The nanobody covered a patch of strand and loop on a PemK-like, MazF-like toxin from Haloferacales, part of a type II toxin-antitoxin system. The patch took in an acidic loop, a neighbouring strand and the toxin's N-terminus. All structures here were predictions, and every statement about binding was computed from them rather than measured.

Target: MLLEQGAIIWAVDPFKDNGEGRPWLVIGNSEAPFHGEQYICLALTSKTYHDEALPLREDDYDDAPLSMQSHIMPWSVATIERKDIERYVTAVGRHPLEKALERLGRYIDIDD

Starting nanobody: EVQLVESGGGLVQAGGSLRLSCVASGITLSLSANAWYRQPPGNERDWVATIGRKRIVYADSVKGRFTVSRDNAKNTLYLQMNSLEPEDTATYYCWDEKARIWGQGTLVTVSS

Residues were numbered sequentially along each chain, not by an antibody scheme. All mutations were in the binder, and each mutant was built on the running best and compared with it.

The first mutant was A33L/Y58L. A33 in CDR1 only grazed target A64 and V89, and Y58 in CDR2 grazed target M1. Predicted affinity fell. L33 packed against target A64, V89 and T90, and L58 had no stable partner. Binder E97 gained a hydrogen bond to target S67 but lost its salt bridge to R87, and binder Y37 lost its hydrogen bond to E86. The larger side chain at 33 may have pushed these pairs apart.

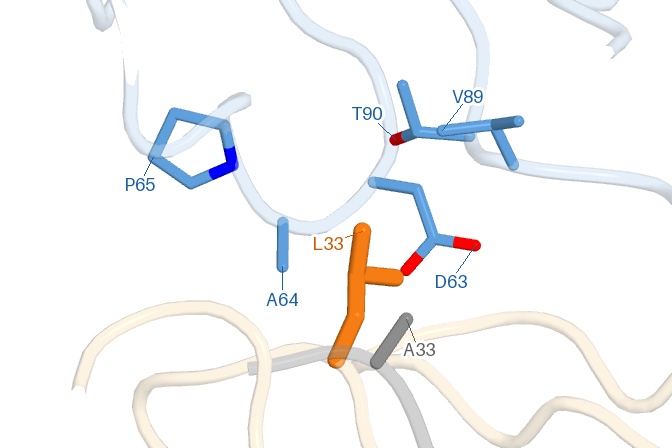
A33L beside target A64, V89 and T90, with the old side chain gray, the new one orange and target residues blue. Here and below, any dashes link polar atoms that lie close in one sampled model; a bond that most other predictions lack is treated as absent in the text.

R55N/V57T changed CDR2, where R55 formed salt bridges with target E4 and D62 and hydrogen-bonded to the D62 backbone, and both residues lay against target Y88. The pair was predicted to weaken binding greatly. No reliable complex emerged, so there were no new contacts to interpret.

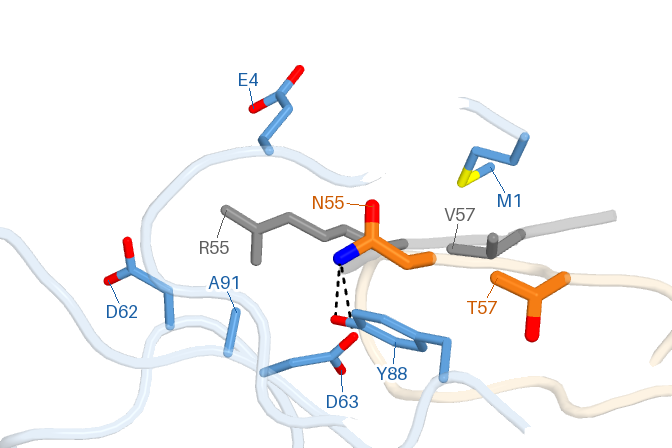
R55N/V57T with target E4, D62, D63 and Y88.

S32I/A33I replaced small CDR1 residues that brushed target A64 and, in the case of A33, V89. Predicted affinity dropped sharply. The binder could not be placed with confidence, perhaps because adjacent branched side chains were too bulky for this spot.

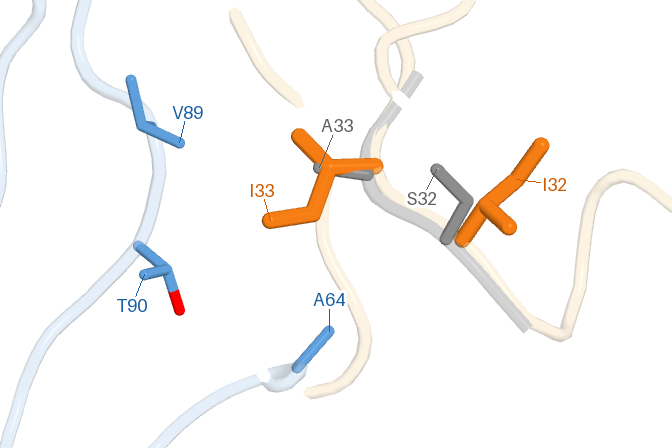
S32I/A33I near target A64, V89 and T90.

In CDR3, E97Y exchanged a glutamate that formed a salt bridge with target R87. This was predicted to be severely damaging, and no dependable pose was found. Losing the charge pair, adding a ring, or both could have been responsible.

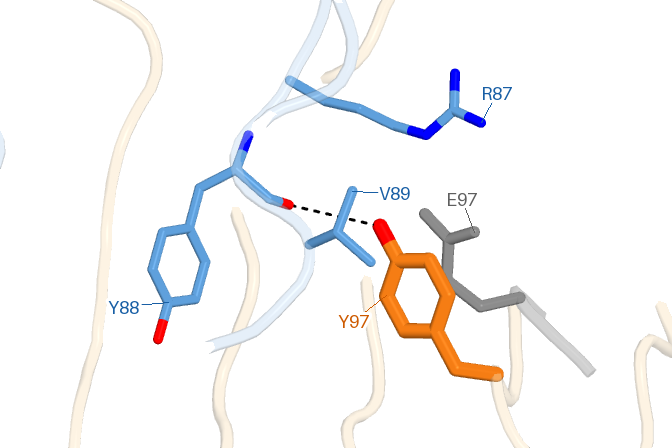
E97Y next to target R87, Y88 and V89.

R55G/Y58F removed the arginine that reached target E4, D62 and Y88, and changed the tyrosine that skimmed M1. Predicted affinity was lower. The pose shifted, leaving G55 in faint contact with target L2, L3 and Y88, and F58 with nothing steady. Binder R53 picked up target D62, but the hydrogen bonds from binder Y37 to E86 and from binder T50 to the Y88 backbone disappeared. The side chain at 55 had probably helped hold the binder in register.

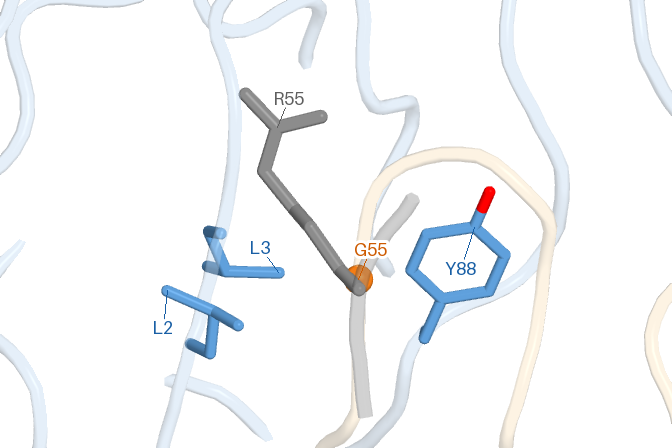
R55G with target L2, L3 and Y88, the old binder overlaid on the new pose.

G52A/R53L came next. G52 lay just within reach of target D63, while R53 hydrogen-bonded to D63 and packed against A64. Predicted affinity decreased. L53 kept the hydrogen bond made by its own backbone and packed against D63 and A64, while A52 brushed D63 and Y88. The additional bond from R53 to the D63 backbone was gone, as was the one from binder Y37 to E86. Either mutation could have been the cause.

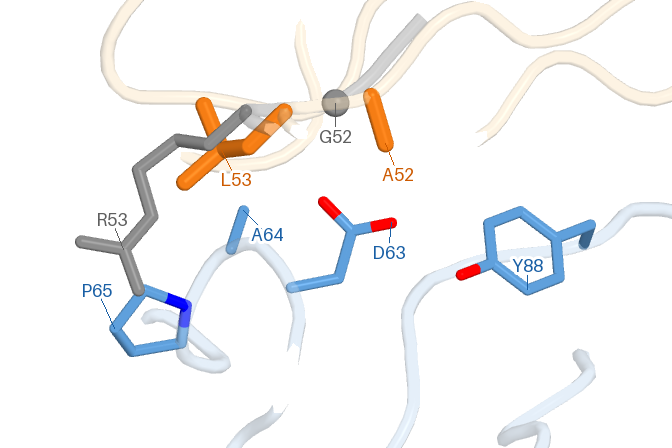
G52A/R53L near target D63, A64, P65 and Y88.

R55N was then tested alone, replacing the arginine paired with target E4 and D62. It was predicted to weaken binding, though less than it had alongside V57T. N55 hydrogen-bonded to target D63 and Y88, but these bonds apparently did not make up for being too short to reach D62 and E4. The comparison also suggested that binder V57 was better left nonpolar.

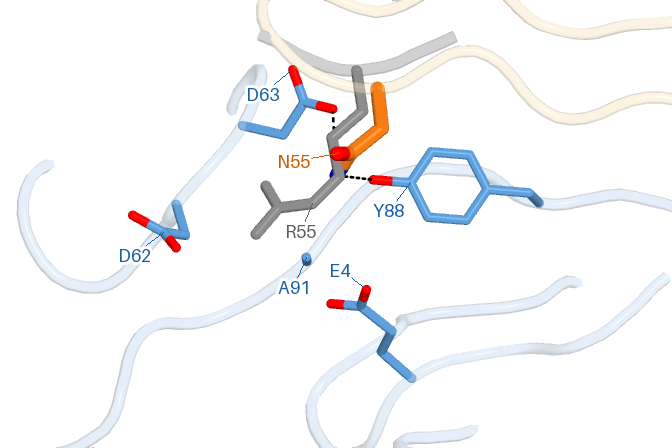
R55N among target E4, D62, D63 and Y88.

T28D/R53Y combined a CDR1 position that had no lasting target contact with the arginine on target D63 and A64. Predicted affinity rose, and this mutant became the running best. Y53 kept the backbone hydrogen bond and spread over target D63, A64 and P65, while binder R55 gained packing against D62. D28 still had no partner. A flat ring lying along the loop was the likelier explanation, although the mutations were not separated.

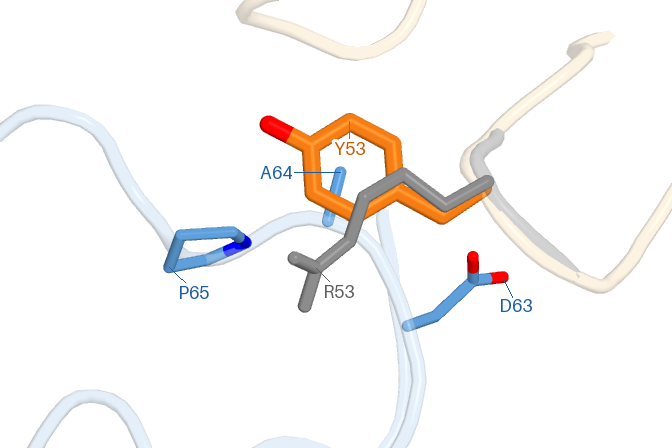
R53Y against target D63, A64 and P65.

Y53R/R55K took away the ring on target D63, A64 and P65, along with the arginine that now formed salt bridges with E4, D62 and D63. Predicted affinity was far lower. R53 packed only against A64, and K55 kept the E4 salt bridge and contact with D63 but lost D62. A positive charge at both positions seemed a poor substitute for covering the loop.

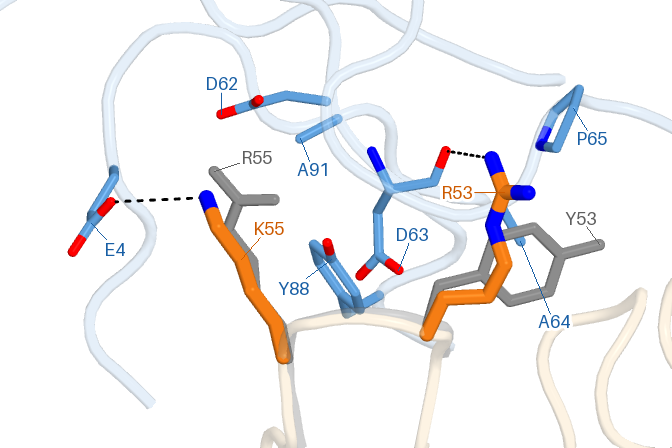
Y53R/R55K with target E4, D62, D63, A64 and P65.

V57F enlarged a valine that rested on target Y88. The predicted affinity fell. F57 reached target M1 and L3 as well as Y88, but binder W47 lost its packing against Y88, and binder R55 its packing against D62 and D63. The ring probably crowded its neighbours.

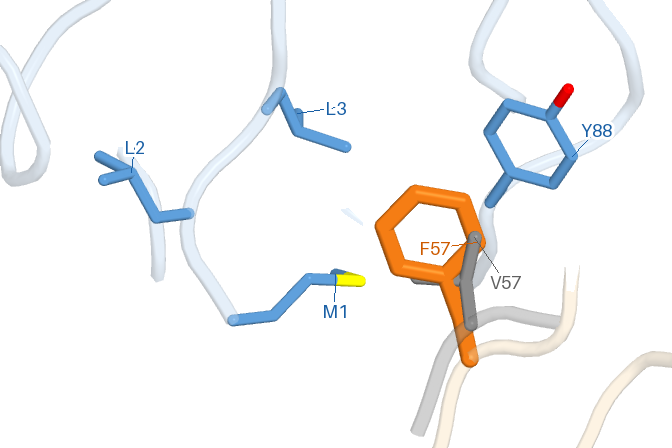
V57F beside target M1, L3 and Y88.

R55Y put a neutral ring in place of the arginine engaging target E4, D62 and D63. It was predicted to be tolerated, with about the same affinity, and the running best kept R55. Y55 hydrogen-bonded to D62 and packed against D62 and D63. The salt bridges therefore looked replaceable. What arginine and tyrosine shared, and glycine, asparagine and lysine had lacked, was contact with D62.

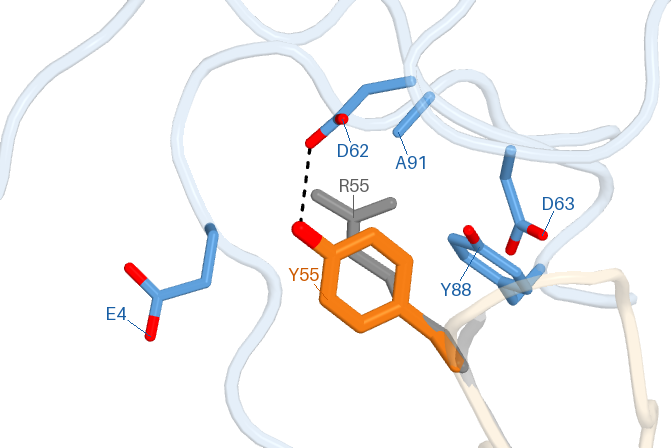
R55Y with target E4, D62, D63 and Y88.

S32N altered the serine that lightly touched target A64. Predicted affinity increased, and the mutation was carried forward. N32 only brushed target A64 and S67, and binder R55 lost its packing against D62, so the contacts did not explain the gain.

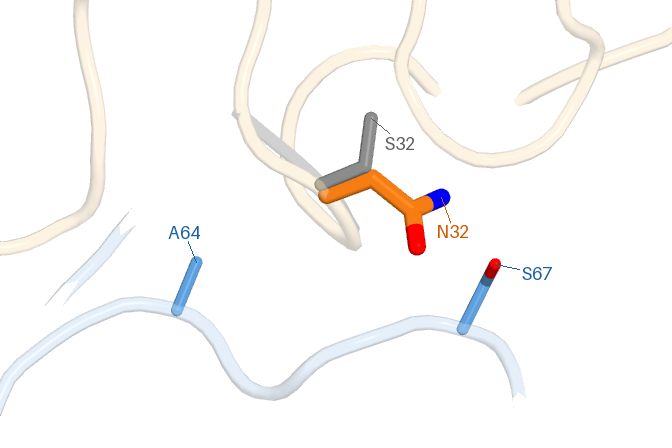
S32N near target A64 and S67.

A33S/R100G changed the alanine at the edge of target A64 and V89, and a CDR3 arginine that sat close to the like-charged target R87. The pair was predicted to be advantageous and entered the running best. S33 hydrogen-bonded to the V89 backbone, and G100 made no steady contact. Binder N32 now bonded to the target P65 backbone, and binder E97 packed against V89. A small hydroxyl meeting the strand and relief of charge repulsion could each have helped.

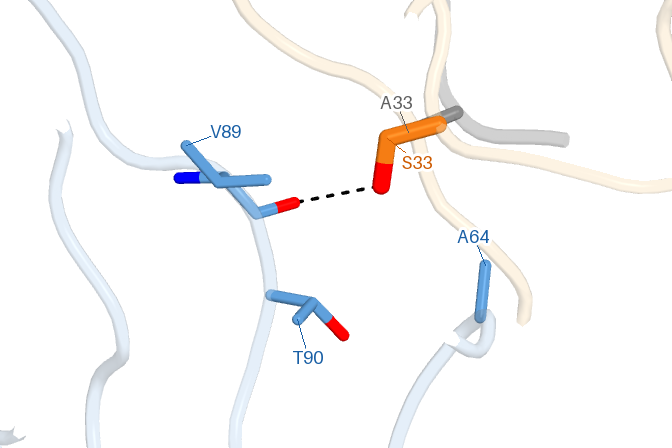
A33S beside target A64, V89 and T90.

G52S/Y53I replaced the glycine that skirted target D63 and A64 and the ring that covered D63 to P65. Predicted affinity decreased steeply. S52 hydrogen-bonded to D63, but I53 packed only against A64. Binder N32 lost its bond to P65, and binder Y37 slipped from target E86 toward R87. As with G52A/R53L, a side chain at 52 had come with an aliphatic residue at 53, and either may have fitted the loop poorly.

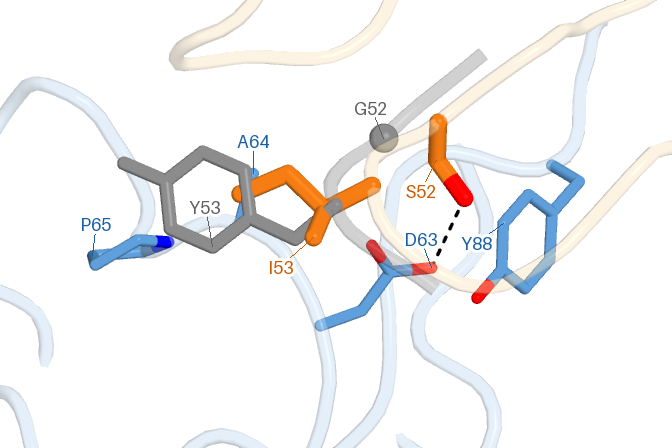
G52S/Y53I near target D63, A64, P65 and Y88.

Y53H/Y58H exchanged the tyrosine on target D63, A64 and P65 and the one glancing off target M1. The change was predicted to strengthen binding, and both histidines joined the running best. H53 kept the backbone hydrogen bond and packed against D63 and A64 but not P65, while H58 had no stable contact. The result fitted a preference for a flat ring at 53, but the contacts gave no clear reason for the improvement.

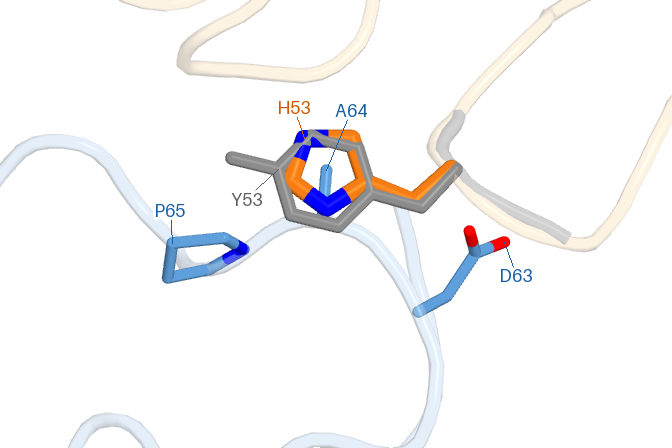
Y53H against target D63, A64 and P65.

N32S reverted the asparagine that by now hydrogen-bonded to the target P65 backbone and packed against S67. Predicted affinity was lower. S32 merely grazed target A64, suggesting that the longer amide was needed to reach this part of the loop.

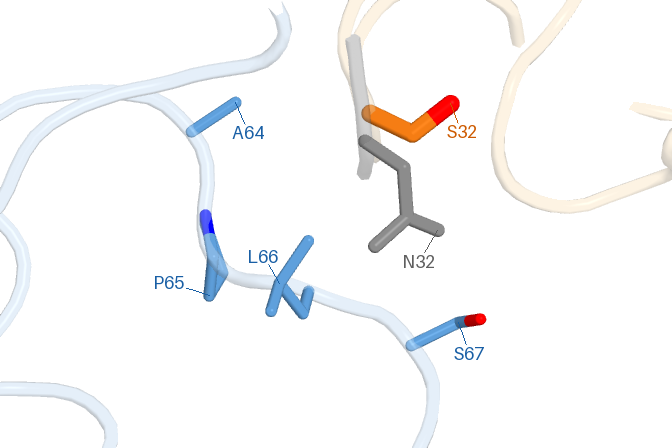
N32S with target A64, P65, L66 and S67.

The best design overall carried T28D/S32N/A33S/R53H/Y58H/R100G. Its modelled interface was confident, and its predicted affinity was far higher than that of the starting nanobody.

Final nanobody: EVQLVESGGGLVQAGGSLRLSCVASGIDLSLNSNAWYRQPPGNERDWVATIGHKRIVHADSVKGRFTVSRDNAKNTLYLQMNSLEPEDTATYYCWDEKAGIWGQGTLVTVSS

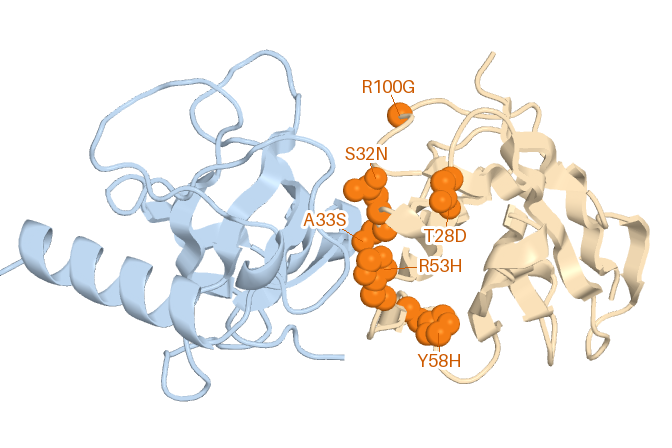
The final complex, with the target pale blue, the binder pale orange and side chains that differ from the start as orange spheres.

Along the target's acidic loop, the predictions favored a long side chain at binder position 55 that engaged D62, either arginine or tyrosine, next to the salt bridge from binder K54. They favored asparagine at 32, reaching target P65 and S67. Histidine or tyrosine at 53 beside glycine at 52 also did well, although these positions were only tested in combinations.

Along the target's strand, they favored glutamate at binder position 97 facing R87, a compact nonpolar valine at 57 on Y88, and serine at 33 bonding to the V89 backbone, the last introduced together with removal of the positive charge at 100. Binder Y37, W47, T50 and D60 were never varied, but held target E86 to Y88, R82 and M1 in the final model. The choices to avoid, by these predictions, were bulky aliphatic residues at 32 and 33, aromatic rings at 57 or 97, and anything at 55 that let go of target D62.